# Shaping a minibinder against an archaeal iron–sulfur protein

The target is an archaeal (2Fe-2S)-binding protein, possibly one domain of it. The site is mostly loops, with a short stretch of helix, and mixes hydrophobic and acidic side chains.

Target sequence: MSDPDTYTLEFVEEGRTIDCAADEYVLDAALEADVEIPYSCLMGICTICSARVEGDIDQSEGAALTEPEIQRGYALTCIGYPRSDLRILTSEGP

Starting binder, 92 residues: GPPYGLSKLEFVKKMREIIDKVKREGLMNDIEKAYMFLAAELTKFVKENDPDIYGKVKEIIDRVYKEMLKEGVKDVDLLMLRVNEEVAKLLN

The two are predicted to dock like this:
Amino acid sequence: MSDPDTYTLEFVEEGRTIDCAADEYVLDAALEADVEIPYSCLMGICTICSARVEGDIDQSEGAALTEPEIQRGYALTCIGYPRSDLRILTSEGP
Amino acid sequence: GPPYGLSKLEFVKKMREIIDKVKREGLMNDIEKAYMFLAAELTKFVKENDPDIYGKVKEIIDRVYKEMLKEGVKDVDLLMLRVNEEVAKLLN
């Protein structure tokens, strides 16, 4: 089995649902599909790309969110990989 | 797209590649070497994919680096952040 798992990303406010591979950043999938997410650093050291995310997202590369913010469901989409289907609220920052 | 200029996704993917290489080469603690690597890689990419903005991209990289030296700032993360921000404005 050589293909990565693929998950569904629902951008709730945009009314869009797109595919994202487990080895693809959420931001990159959004840009490919013309879903607008703000971004800046691309390294997880700022919160410009943050969104509220329901589901399992691996953002272990990032450092800009505090542990309470992560527990409240915020994620850095620029360095986040999906590990399940995700519901994404792009207008909600920490 | 490539025939009409550099897309935002193409730029993001290239910048991620450059950032990863800087990390793998151990250059995150050497602002001068990181700058030289970034300048070489990004300007080559832009020249090949969107030559109309090559001069502006080169100016941005050189100016950001010079401003950081004048401020006494050596964070490679900030170099990448500031270059990302300014080049992204050219792609609108």

All structures and binding effects here are computed estimates that have not been tested experimentally.

The binder meets the site with helices 1 and 4. Each variant mutates the reference, the best binder so far, and is compared with it.

## The two contact helices

Does aspartate in place of Arg16, with isoleucine in place of Leu81, leave affinity intact? No, predicted affinity drops, and no reliable pose emerges. In helix 1, Arg16 lies against target Tyr25, forms a salt bridge with target Asp28 and hydrogen-bonds to the target's Cys78 backbone. Aspartate would put like charges together. Leu81, in helix 4, touches target Cys41, so either mutation could contribute.

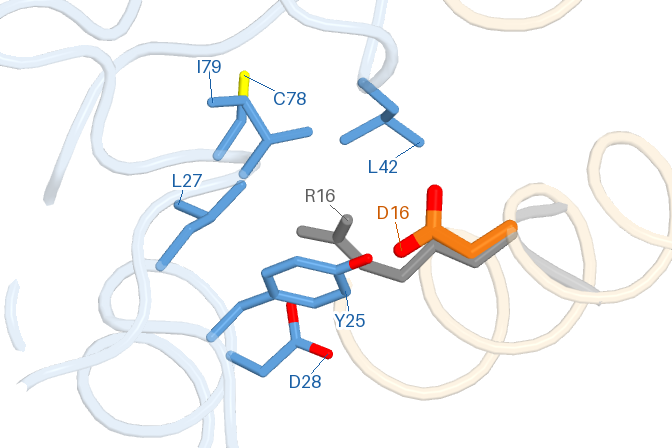
Aspartate in place of Arg16, overlaid on the earlier pose near target Tyr25, Asp28 and Cys78, with the old side chain gray, the new one orange and target residues blue. In every panel, a dashed line is a polar contact in that particular model; only those that persist from model to model count as bonds in the text.

Glycine in place of Val12 and phenylalanine in place of Met80: keep or toss? Keep; modeled binding improves, and this becomes the reference. Val12 contacts target Leu31, Tyr39 and Leu42, whereas glycine only grazes target Cys41 and Leu42. Phe80 inherits methionine's contact with target Met43.

The pose also shifts. Binder Leu9 trades target Asp28 and Glu32 for Tyr39, binder Met15 reaches target Met43, binder Arg16 reaches target Ile79, and binder Leu81 leaves target Cys41. Removing valine may let the helix settle differently, though neither mutation is tested alone.

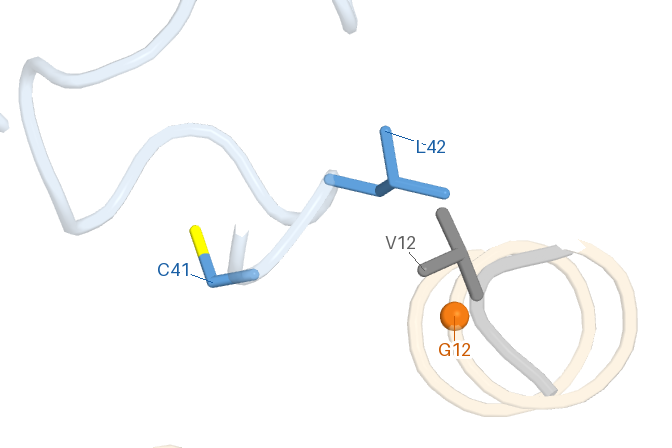
Glycine in place of Val12 near target Cys41 and Leu42, with the old binder overlaid on the new pose.

Do glutamate in place of Gly12 and threonine in place of Asn84 affect binding? They seem to: predicted binding weakens sharply, with no dependable pose. Glutamate would bring bulk and charge to where glycine skims target Cys41 and Leu42. Threonine replaces a helix 4 contact with target Met43, so the cause may be shared.

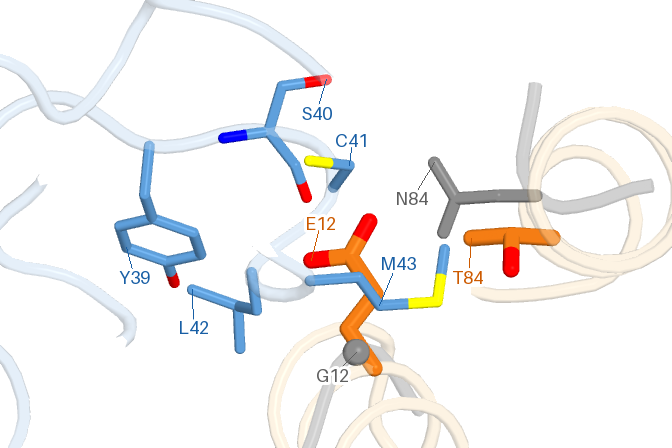
Glutamate in place of Gly12 and threonine in place of Asn84, near target Cys41, Leu42 and Met43.

Would glutamine in place of Leu9, with methionine in place of Arg16, give a better binder? No, a much worse one is predicted, and its placement is uncertain. Glutamine puts a polar group where leucine meets target Leu31 and Tyr39. Methionine can offer hydrophobic contact but cannot reproduce arginine's salt bridge or backbone hydrogen bond.

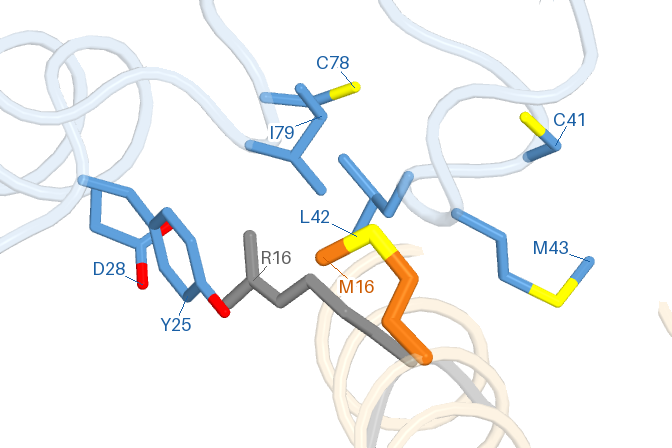
Methionine in place of Arg16, overlaid on the earlier pose near target Tyr25, Asp28 and Cys78.

Does alanine in place of Lys13, with methionine in place of Leu81, strengthen, weaken or preserve binding? It weakens it greatly, by this estimate, leaving no convincing pose. Lys13 only brushes target Asp28 and Leu42, while Leu81 now rests on target Ile45. These modest contacts do not explain so large a loss.

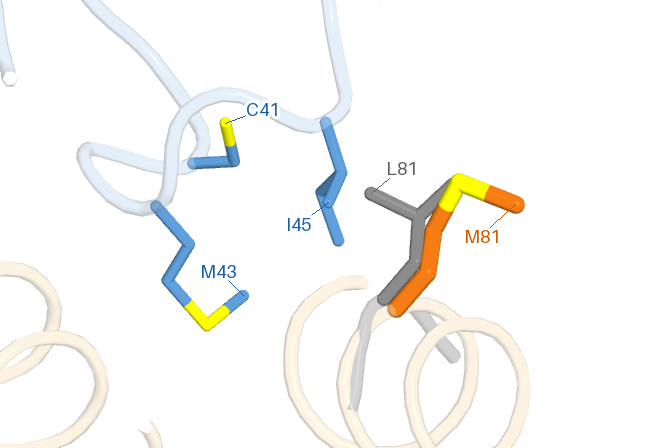
Methionine in place of Leu81, near target Cys41, Met43 and Ile45.

## Around target Ile45 and Asp28

Is the variant with asparagine in place of Asp77 predicted to bind more strongly? Yes, and it becomes the reference. Both side chains sit in helix 4 against target Ile45. With the contact unchanged, the likely benefit is the removal of a charge beside a hydrophobic residue on an acidic target.

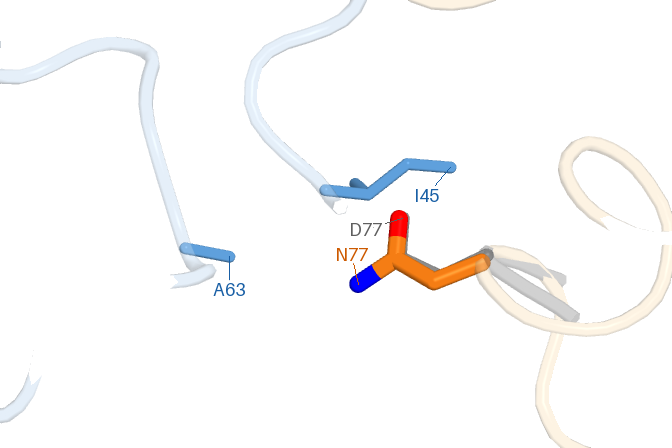
Asparagine in place of Asp77, near target Ile45 and Ala63.

Does affinity survive phenylalanine in place of Lys13 and alanine in place of Arg16? No, computed affinity falls steeply, and the pose becomes unreliable. Alanine cannot reach arginine's polar partners or match its packing on target Tyr25, Leu42 and Ile79. That seems the larger sacrifice, although phenylalanine also removes a positive charge near target Asp28.

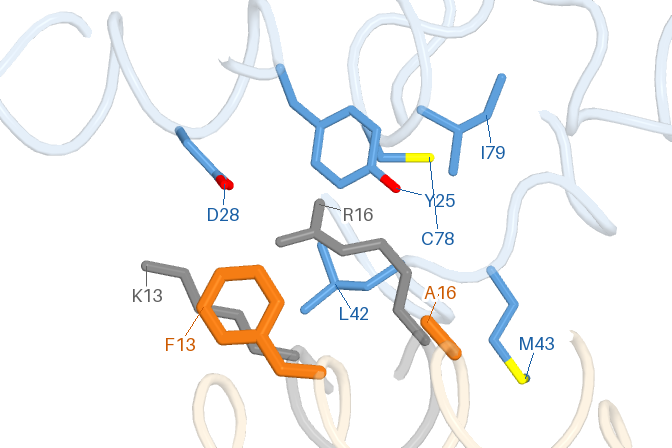
Alanine in place of Arg16 and phenylalanine in place of Lys13, near target Tyr25, Asp28 and Leu42.

Phenylalanine in place of Asn77: keep or toss? Toss; predicted binding worsens. The ring retains target Ile45 and adds target Ala63, so extra contact is no guarantee of improvement. The position may suit something smaller and more polar.

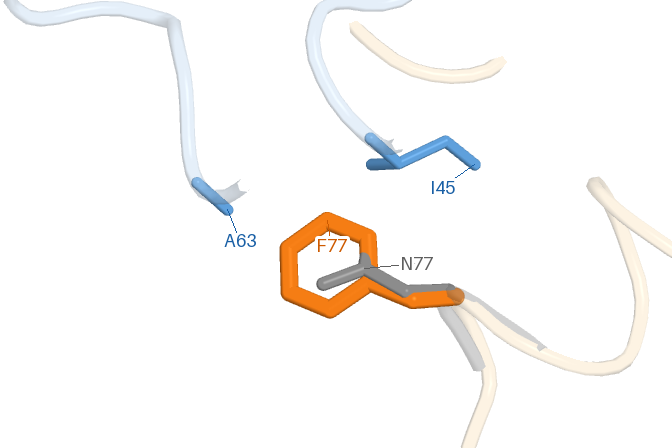
Phenylalanine in place of Asn77, near target Ile45 and Ala63.

## From target Leu31 to Met43

Does isoleucine in place of Asn84 affect binding? It seems to: modeled binding is far weaker, without a trustworthy pose. Asn84 lies against target Cys41 and Met43. Isoleucine branches right next to the backbone and may crowd this loop.

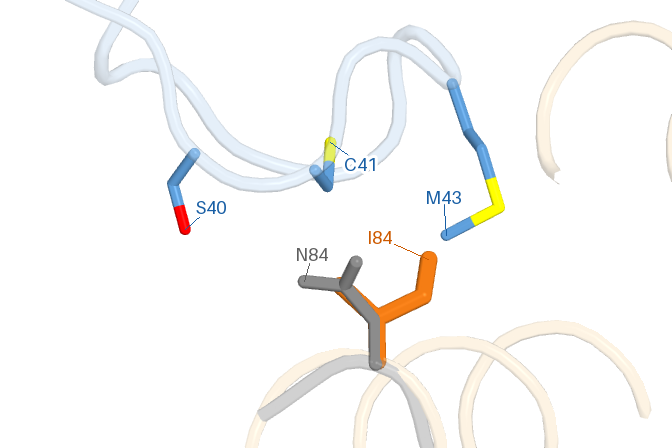
Isoleucine in place of Asn84, overlaid on the earlier pose near target Ser40, Cys41 and Met43.

Would aspartate in place of Leu9 make a better binder? No, the prediction is far worse, and no pose is well supported. Leucine covers target Leu31 and Tyr39, where a short, charged side chain would probably pack poorly and lose favorable contact with water.

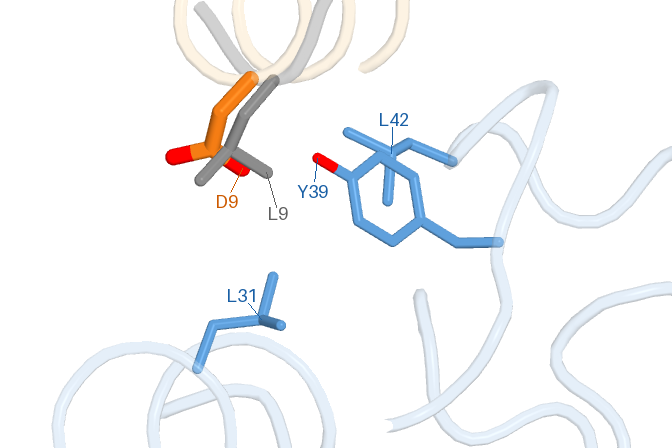
Aspartate in place of Leu9, near target Leu31, Tyr39 and Leu42.

## Target Glu61 and the neighboring loops

What is the best estimate for lysine in place of Asp20 together with serine in place of Asn84? Binding is predicted to strengthen, and the pair enters the reference. In helix 1, Asp20 sits near the like charge of target Glu61. Lysine instead packs against it, forms a salt bridge with it, and hydrogen-bonds to target Tyr25 and Tyr81. Serine makes only slight contact with target Cys41 and Met43. The charge reversal is an appealing explanation, but relief of crowding at position 84 could also count.

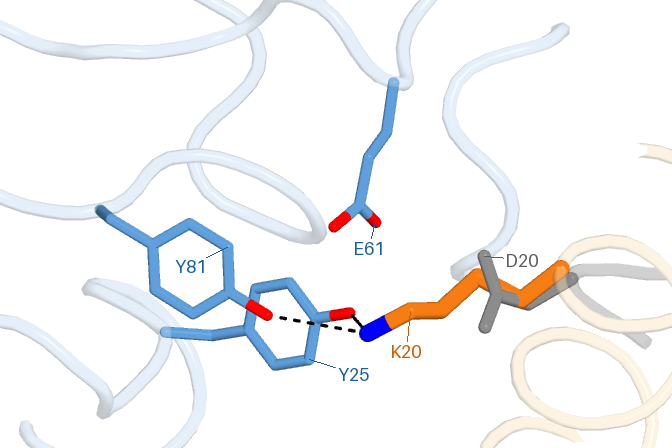
Lysine in place of Asp20, near target Tyr25, Glu61 and Tyr81.

Is the variant with glutamine in place of Leu9 and isoleucine in place of Asn77 predicted to bind more strongly? No, it appears much weaker, with no credible pose. It again makes the contact with target Leu31 and Tyr39 polar, and also replaces the amide beside target Ile45. The individual effects are unresolved.

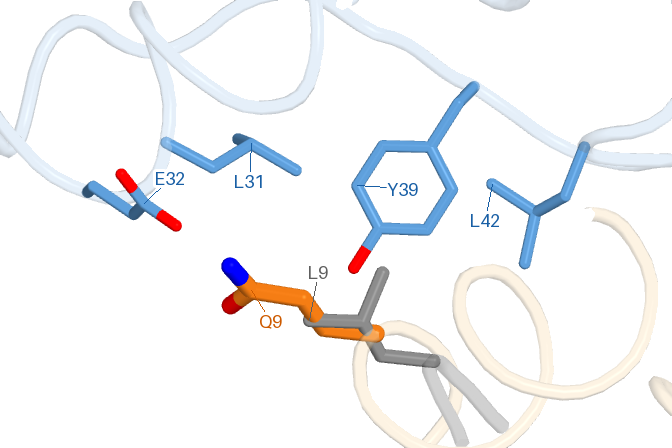
Glutamine in place of Leu9, near target Leu31, Tyr39 and Leu42.

Do aspartate in place of Lys20 and tyrosine in place of Asn77 leave affinity intact? No, expected affinity drops. Aspartate gives up lysine's salt bridge and hydrogen bonds and again faces target Glu61 with a like charge. Tyrosine reaches target Ile45 and Ala63, as the unfavorable phenylalanine does, so both mutations may cost something.

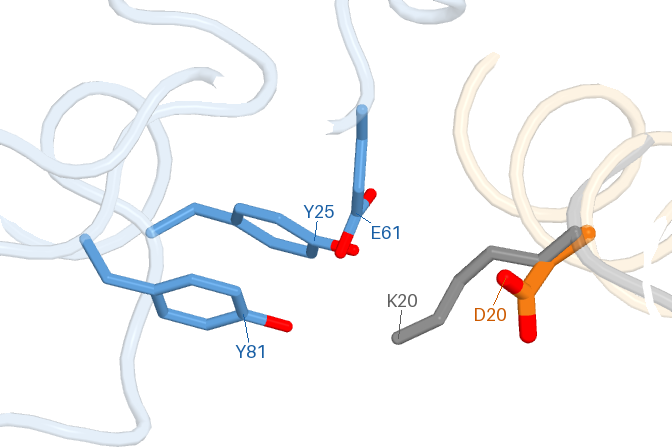
Aspartate in place of Lys20, near target Tyr25, Glu61 and Tyr81.

Threonine in place of Ser84: keep or toss? Toss; computed binding worsens. Threonine presses on target Met43, which serine hardly reaches. Together with the isoleucine variant, this suggests that branching near the backbone fits poorly here.

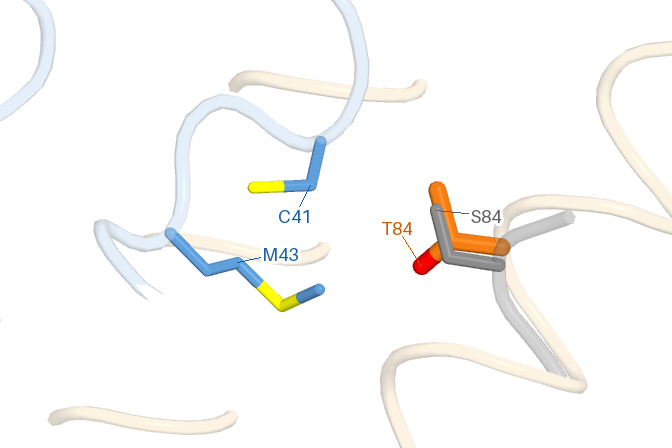
Threonine in place of Ser84, near target Cys41 and Met43.

Do phenylalanine in place of Arg16 and leucine in place of Asn77 affect binding? They seem to: predicted binding is much weaker, and the pose is unresolved. An aromatic ring cannot supply arginine's bonds to target Asp28 and the target's Cys78 backbone. Leucine's effect beside target Ile45 cannot be separated from this.

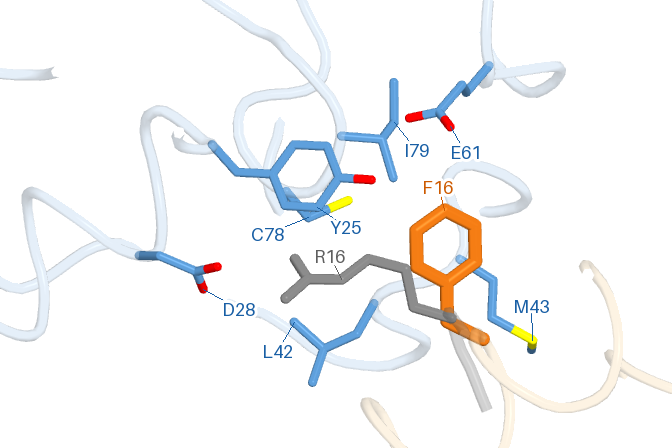
Phenylalanine in place of Arg16, near target Tyr25, Asp28 and Cys78.

Would methionine in place of Leu81, on its own, give a better binder? No, a worse one is predicted. It keeps leucine's contact with target Ile45 and adds target Cys41. The contacts do not account for the decline, though methionine's flexibility may make it costlier to hold still.

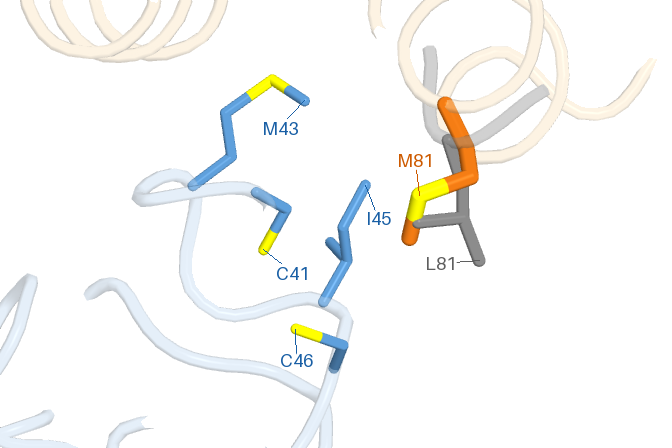
Methionine in place of Leu81, near target Cys41 and Ile45.

Is the variant with tyrosine in place of Lys23 and phenylalanine in place of Leu81 predicted to bind more strongly? No, it appears weaker. Lys23, in helix 1, hydrogen-bonds to the backbone of target Glu61, whereas tyrosine finds no lasting contact. Phe81 still meets target Ile45. The lost bond, the larger ring or both could be responsible.

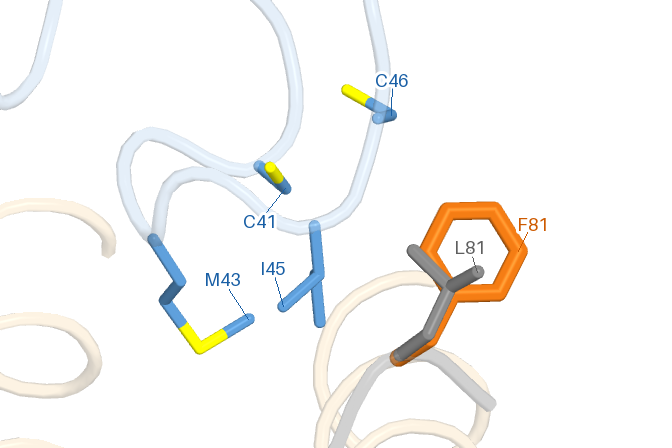
Phenylalanine in place of Leu81, near target Met43 and Ile45.

## What the target wants

The best design carries Gly12, Lys20, Asn77, Phe80 and Ser84. It is predicted to bind far better than the starting binder, with a confidently modeled interface.

Final sequence: GPPYGLSKLEFGKKMREIIKKVKREGLMNDIEKAYMFLAAELTKFVKENDPDIYGKVKEIIDRVYKEMLKEGVKDVNLLFLRVSEEVAKLLN

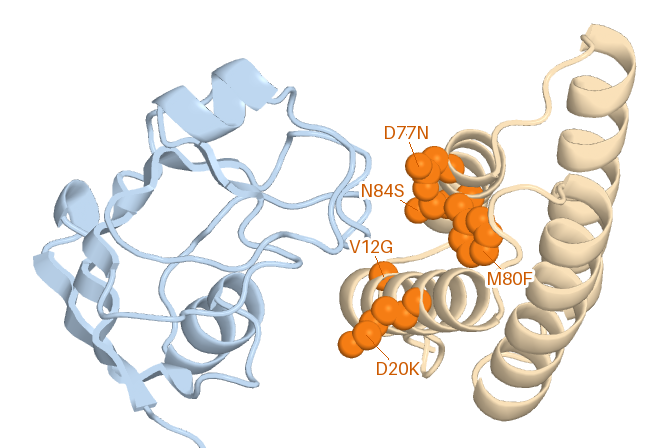
The final complex, with the target pale blue, the binder pale orange and side chains that differ from the start as orange spheres.

On helix 1, the predictions favor positive side chains facing the target's acids: Arg16 at target Asp28 and the Cys78 backbone, Lys20 at target Glu61 and the nearby tyrosines, and Lys23 at the Glu61 backbone. Every variant lacking Arg16 loses a reliable pose, although each carries a second mutation.

They also favor hydrophobic cover: Leu9 on target Leu31 and Tyr39, Met15, Ile19 and Phe80 around target Met43, and Leu81 on target Ile45. Small residues appear to suit binder positions 12 and 84, and a neutral amide suits 77.

The modeled results argue against polar residues at binder position 9, acids at 16, 20 or 77, aromatic rings at 77, methionine at 81, and threonine or isoleucine at 84.